Designing a nanobody against a Microbulbifer acetyltransferase

The target is [ribosomal protein bS18]-alanine N-acetyltransferase from Microbulbifer.

Target sequence: MSADDIAAVHTNEILAYSHPWTQDVFHDCLTNGCSCLVAETDNKIVGHGIMSAPFGQARIFNICIAPQWQGRGFGRLMVEHMLDVGRKYGAQIAFLEVRPSNVNAIRLYKSIGFSEVGRRRNYYPAEDSREDAIVMALPLTSGTAGFCSALRPRC

Starting nanobody, numbered sequentially rather than by an antibody scheme: QVQLVESGGGLVQAGGSLRLSCAVSGRTSNIFGVGWFRQAPGKEREFVATIIRNINFTLYADSVKGRFTISRDTAKNMVFLQMNSLKIEDTALYYCAVILPGDFGVIDSPESIDYWGQGTQVTVSS

Predicted structure:
Amino acid sequence: MSADDIAAVHTNEILAYSHPWTQDVFHDCLTNGCSCLVAETDNKIVGHGIMSAPFGQARIFNICIAPQWQGRGFGRLMVEHMLDVGRKYGAQIAFLEVRPSNVNAIRLYKSIGFSEVGRRRNYYPAEDSREDAIVMALPLTSGTAGFCSALRPRC
Amino acid sequence: QVQLVESGGGLVQAGGSLRLSCAVSGRTSNIFGVGWFRQAPGKEREFVATIIRNINFTLYADSVKGRFTISRDTAKNMVFLQMNSLKIEDTALYYCAVILPGDFGVIDSPESIDYWGQGTQVTVSS
């Protein structure tokens, strides 16, 4: 992802979520050492992902597949690629947060091997109230088959 | 509210072993992780080990890998640190620490800790 991608990324974000990230948040991620990923097909951005992997811990902050591309396996590919990026940086565990109401995302994360490890009460905005965040985690133990050297953030 | 009580500290010769215990009580149902930090005189508080609830994941500081083992007894709300092959540089005040599901800082950072114990002294002599 580059700064030139943010307008298209934001358009997909608005179409996919009731409470989307702003363009300024995406700009901050680019300047603050996040891994900012796009998935493309046919010269179109079909999805994006925002993560960091400091010191053996990967955090997935945002995952989006454009609505017209959903249900085709791109969500799984994006998550698996982000986990591989985490492994490359030496992450031993990945964390994410998800709305309990996002049943499809939870099903996907569980199918990949994520487990619930906690909840943040009233974390997400909702129409008439607030919604909890489910915190999920996945140990990253075998992606590099015992030859894993310490992966380092590129500076 | 969460309360933490450490025990098991003491004086031990280099190459020896100690086992630290942390009793965790209060509102324990939403604890994300439990860990150990230490502070040597004149130094900053540093990460030692942590264990994450529900997935049995453990993380260790490089300085203690292969010598220390963190474990838990979920039924008793106890967390343990088995310290083997102790070195003089392991001398420190050892703190039990609790992380709630909150703003996920780095789980090995003191700034990510929601509750601290009072500490138990470990002294390693030559």

None of these binders has been made or tested; all structures and binding effects are computed predictions.

1. Q: Would the swaps D108N and S109Q improve our starting nanobody? A: Yes, a predicted improvement. The start has no reliable binding pose, whereas the mutant sets CDR3 against a target loop. N108 hydrogen-bonds to target Q57 and the backbone of target F55, and Q109 rests on that phenylalanine. Removing a negative charge may suit this uncharged patch, though either swap could be responsible. Both are kept.

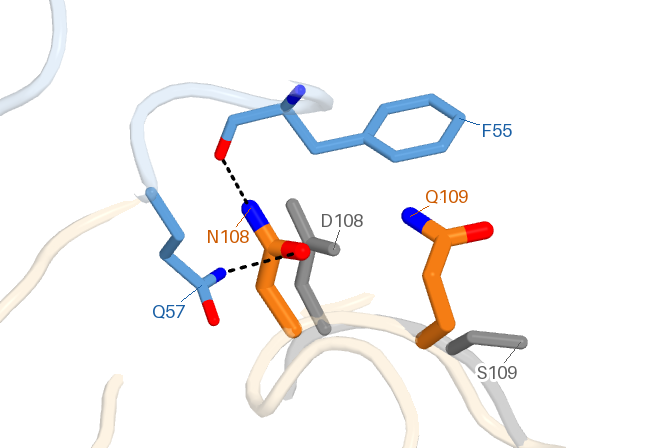
D108N and S109Q beside target F55 and Q57, with old side chains gray, new ones orange and target residues blue. In every panel, a dashed line is a polar contact in that particular model; the text goes by what most predictions agree on, which may be fewer bonds.

2. Q: If I now introduce V106Y, does binding go down? A: No, predicted binding goes up. In CDR3, valine reaches only target F55, while tyrosine lies against target P54, F55, Q57 and R59. The larger ring probably covers surface that valine leaves exposed. This becomes the best design so far.

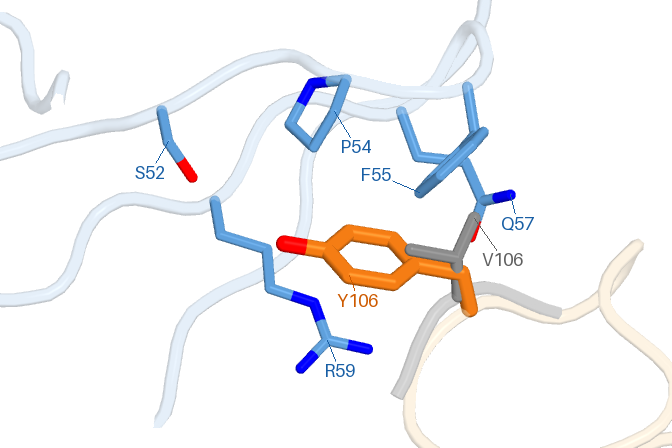
V106Y with target S52, P54, F55, Q57 and R59.

3. Q: Do G102E and I107F damage binding? A: They do; modelled binding suffers. CDR3 position 102 grazes target R120 either way. F107 reaches target F95 but loses isoleucine's backbone hydrogen bond to target Q57. The binder's G105 and Y106 backbones bond to that glutamine instead, and G105 releases target R59. The bulky ring may be displacing the loop, but its effect is not isolated. Neither swap is kept.

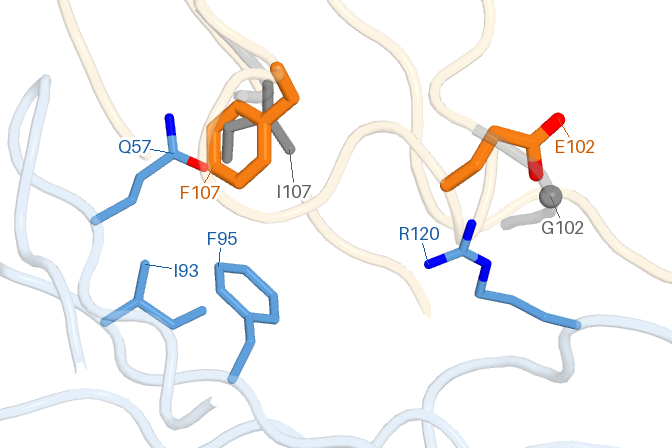
I107F and G102E with target Q57, I93, F95 and R120.

4. Q: Do I55D, P101F and N108Q tend to improve or spoil binding? A: They are predicted to spoil it badly, leaving no credible pose. Beforehand, I55 in CDR2 touches target V117 and P139. In CDR3, P101 meets target R119 and R120, and N108 bonds to target F55 and Q57. A charge on a hydrophobic patch, a bulky replacement for proline or an overlong amide could each be responsible. All are discarded.

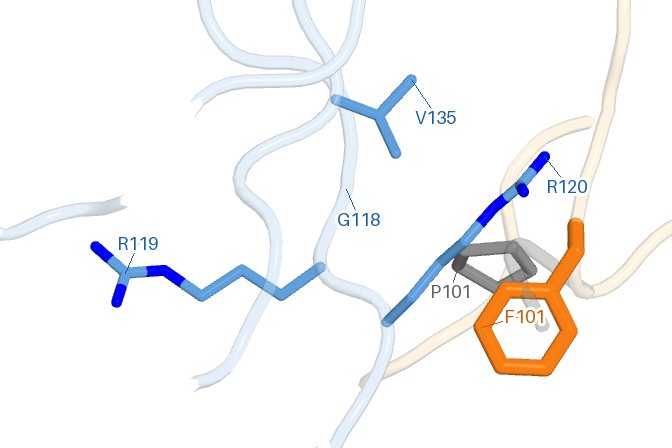
P101F, with the mutant laid onto the earlier pose, near target G118, R119, R120 and V135.

5. Q: Would a mutant with N30D, F32L and F104L be a stronger or weaker candidate? A: Neither; it is predicted to be equivalent. In CDR1, position 30 loses a faint contact with target R119, while position 32 keeps target V117 and trades target F95 for V135. In CDR3, L104 gives up the ring's contacts with target R59, F95, R120 and V135. The contacts do not explain why this costs so little. The best design so far stands.

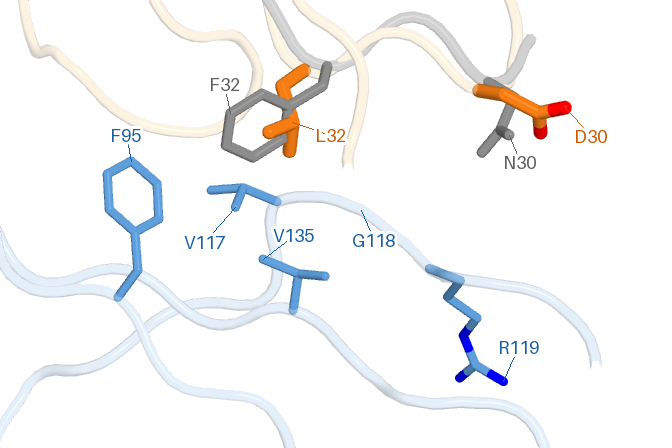
F32L and N30D with target F95, V117, G118, R119 and V135.

6. Q: Should I prioritize a mutant with G102T, F104L and Y106I? A: No, set it aside; predicted binding falls sharply. Position 102 still skims target R120, L104 retains only target F95, and I106 keeps target F55 while losing target P54, Q57 and R59. Since F104L is tolerated in mutant 5, losing the broad tyrosine is the likeliest cause, though these CDR3 swaps may act together.

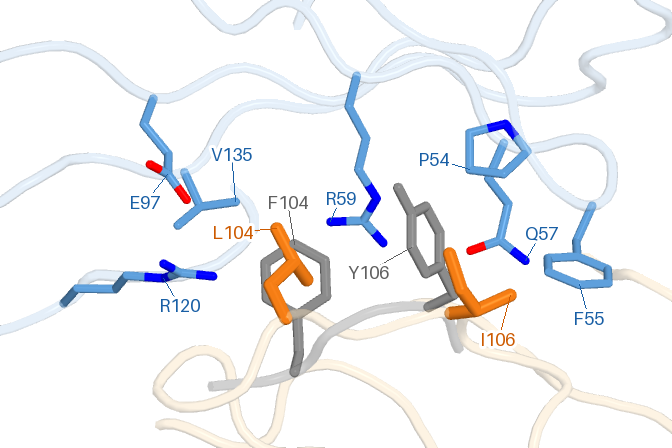
Y106I and F104L with target P54, F55, Q57, R59, R120 and V135.

7. Q: Would F32L alone improve on the best design so far? A: No, it is a lateral change in the model. The smaller CDR1 side chain holds target V117 but lets go of target F95, and binder L59 leaves target Q92. An aromatic ring seems unnecessary at position 32. The swap is not adopted here.

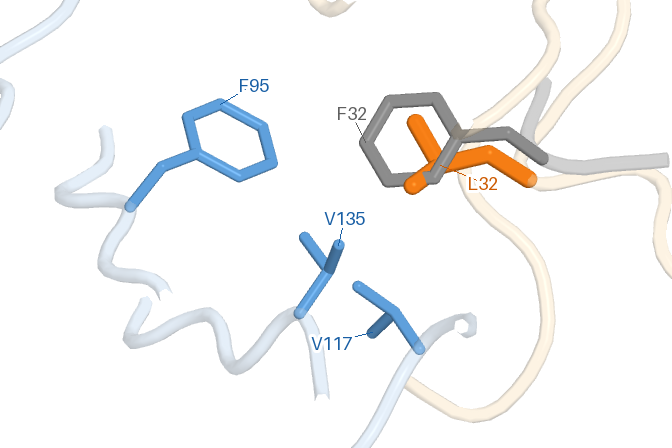
F32L with target F95, V117 and V135.

8. Q: If I introduce F104E, does binding go down? A: No, it is predicted to hold steady. Phenylalanine sits among target R59, F95, R120 and V135, whereas glutamate merely brushes the arginines, without a salt bridge. Their positive charge may offer some compensation, but together with mutant 5 this suggests that the ring contributes less than its contacts imply. F104 stays.

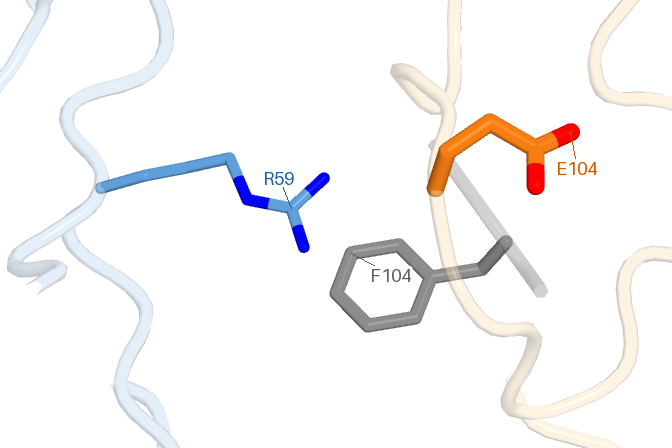
F104E near target R59, with the old binder laid onto the new pose.

9. Q: Do F57I and F104Y damage binding? A: They do; computed binding suffers severely, and no dependable pose remains. Before the swaps, F57 in CDR2 covers target Q92, I93 and P139, a span that isoleucine may be unable to match. Tyrosine also adds a hydroxyl to the ring lying by target R59 and F95, so this mutant alone cannot settle the blame. Both swaps are dropped.

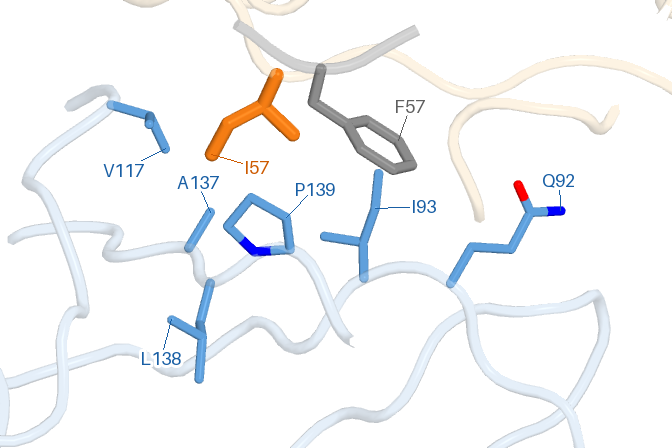
F57I with target Q92, I93, V117, A137, L138 and P139.

10. Q: Do L59S, G105S and Q109R tend to improve or spoil binding? A: By prediction, they do neither. In CDR2, S59 replaces leucine's packing against target Q92 with a hydrogen bond. In CDR3, S105 preserves the backbone bond to target R59, and R109 leans on target F55 as glutamine does. Binder P101 also settles against target R120. Each swapped position keeps its partner, which plausibly explains the tie. None is carried forward.

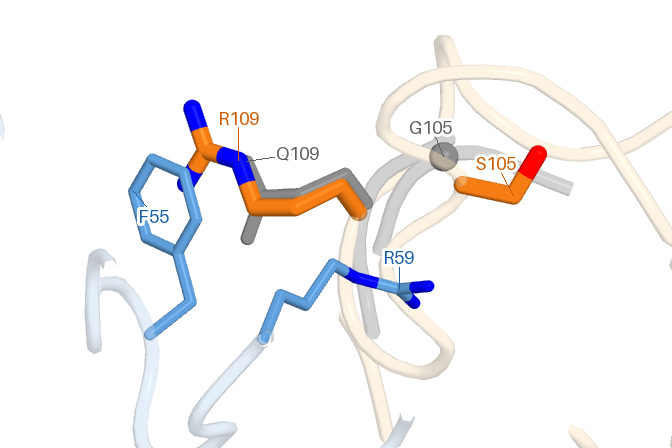
G105S and Q109R with target F55 and R59.

11. Q: Would F32L, N54K and I107L make a stronger or weaker candidate? A: Stronger, the model suggests. L32 retains target F95 and V117. In CDR2, K54 lies against target V117, which asparagine hardly reaches. L107 keeps isoleucine's packing and backbone bond with target Q57 and adds target F95. Since F32L alone is neutral, better nonpolar contact at 54 or 107 is a reasonable explanation. All three swaps enter the best design so far.

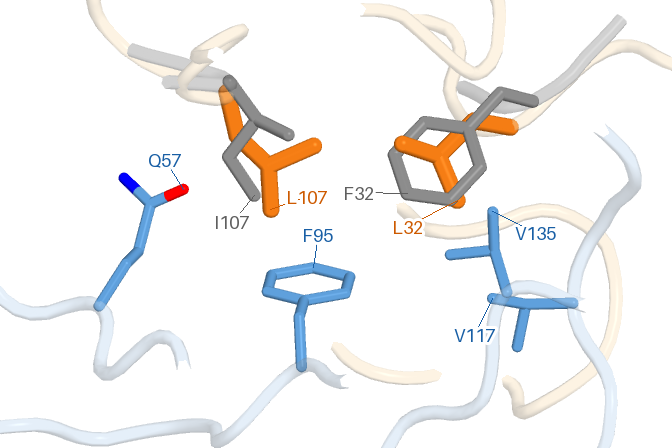
F32L and I107L with target Q57, F95, V117 and V135.

12. Q: Should I prioritize adding G33A, P101I and G102Q? A: Yes; expected binding rises. A33 in CDR1, like glycine, makes no lasting contact. I101 keeps proline's contacts with target G118 and R119 and adds target V135. Where glycine only grazes target R120, Q102 rests against it, bonds to it through the binder backbone, and hydrogen-bonds to the backbone of target R121. Binder F104 also gains contact with target R59 and F95. These gains apparently outweigh contacts lost by binder N30, L32 and D103, although no single swap can be credited. All are kept.

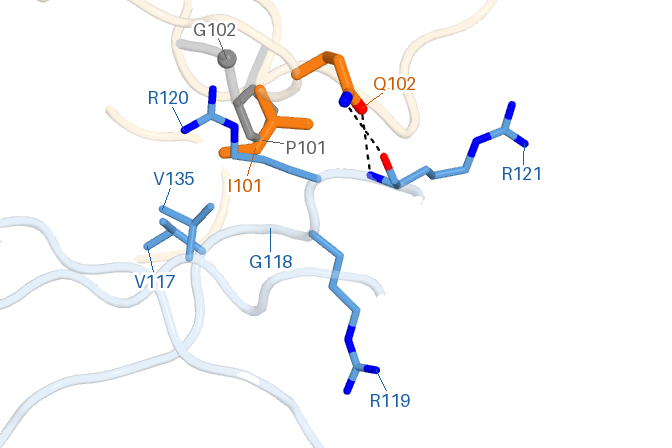
P101I and G102Q with target V117, G118, R119, R120, R121 and V135.

13. Q: Would I101R, G105D and Q109L improve on the best design so far? A: No, a predicted setback. R101 gains a backbone bond with target R119 but loses target V135. D105 adds a salt bridge to target R59 as binder F104 loses hold of that arginine, and L109 still touches target F55. Placing arginine beside an arginine-rich target strand may be costly; in any case, the new salt bridge does not rescue the mutant. It is set aside.

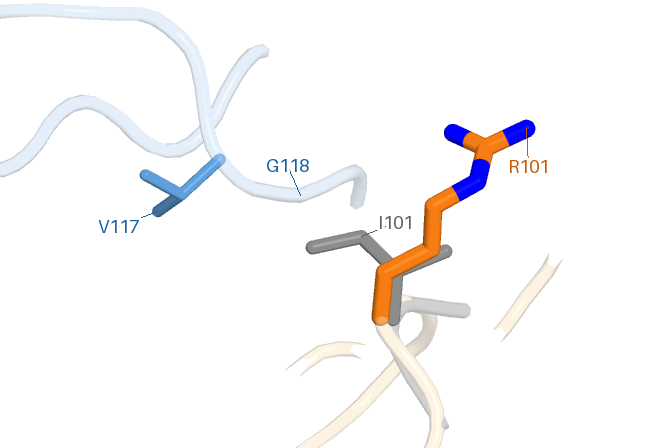
I101R near target V117 and G118, with the old binder laid onto the new pose.

14. Q: If I introduce F104Y and L107I, does binding go down? A: No, modelled binding holds steady. Y104 gains a hydrogen bond to target E97 and contact with target R120, but loses the backbone bond to target R59. I107 keeps target Q57 and gives up target F95. The changes may cancel, or each may be small. Tyrosine's acceptability here points toward F57I as the trouble in mutant 9. Neither swap is kept.

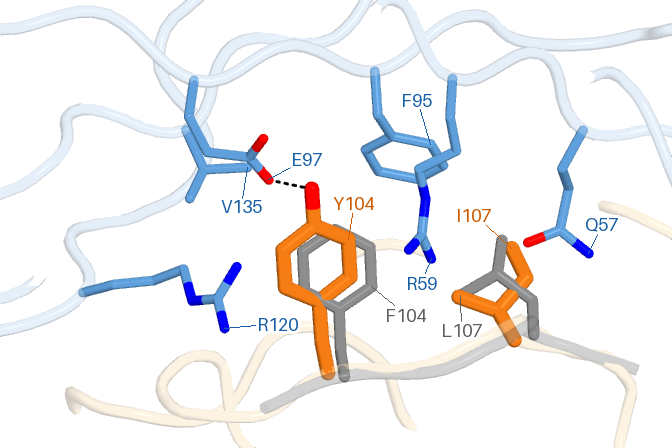
F104Y and L107I with target Q57, R59, F95, E97, R120 and V135.

15. Q: Do D103Q, F104Y and L107Q damage binding? A: They do; predicted binding suffers greatly, and the nanobody cannot be placed reliably. D103Q removes the charge behind a salt bridge to target R120, while L107Q puts a polar amide where leucine meets target Q57 and F95. Either is a likelier cause than F104Y, which mutant 14 tolerates. The best design so far is unchanged.

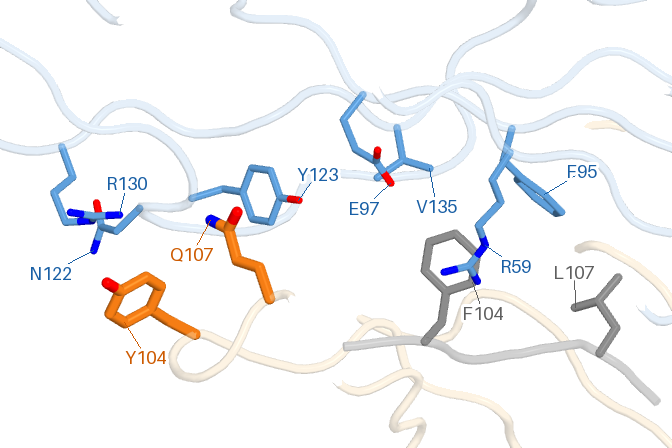
F104Y and L107Q, with the mutant laid onto the earlier pose, near target R59, F95, E97 and V135.

16. Q: Does L107S tend to improve or spoil binding? A: It is predicted to spoil it badly. Serine hydrogen-bonds to target Q57, but leucine's backbone bond to that residue is gone, as is its packing against target Q57 and F95. Binder L32 picks up target F95 without making good the loss. This isolated swap suggests that position 107 needs hydrophobic bulk, and leucine stays.

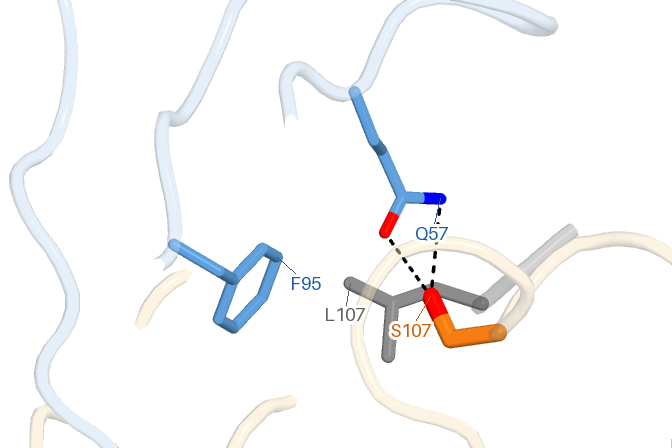
L107S with target Q57 and F95.

The best design overall is mutant 12, which carries F32L, G33A, N54K, P101I, G102Q, V106Y, I107L, D108N and S109Q. It has a confidently modelled interface and is predicted to bind far better than the start.

Final sequence: QVQLVESGGGLVQAGGSLRLSCAVSGRTSNILAVGWFRQAPGKEREFVATIIRKINFTLYADSVKGRFTISRDTAKNMVFLQMNSLKIEDTALYYCAVILIQDFGYLNQPESIDYWGQGTQVTVSS

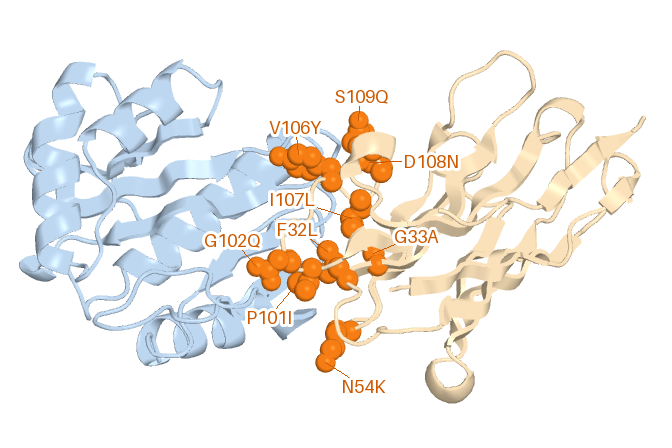
The final complex, with the target pale blue, the binder pale orange and side chains that differ from the start as orange spheres.

The predictions favor a CDR3 that grips the target loop around F55 and Q57 and extends across the neighboring strands. The clearest preferences are a broad aromatic residue at binder position 106 and a branched aliphatic one, leucine or isoleucine, at 107. Combined swaps also support N108 and Q109 against that loop, I101 against target V135, and Q102 along target R120 and R121, beside the salt bridge from binder D103. In CDR2, the favored designs keep hydrophobic I52, I55 and F57 over target I93, F95, V117 and P139.

Binder positions 32 and 104 appear permissive, and 59, 105 and 109 accept at least some changes. The predictions argue most directly against serine at 107 and a small aliphatic residue at 106. With less certainty, because the swaps come in groups, they also disfavor phenylalanine or glutamine at 107, phenylalanine or arginine at 101, aspartate at 55, and loss of the ring at 57 or the charge at 103.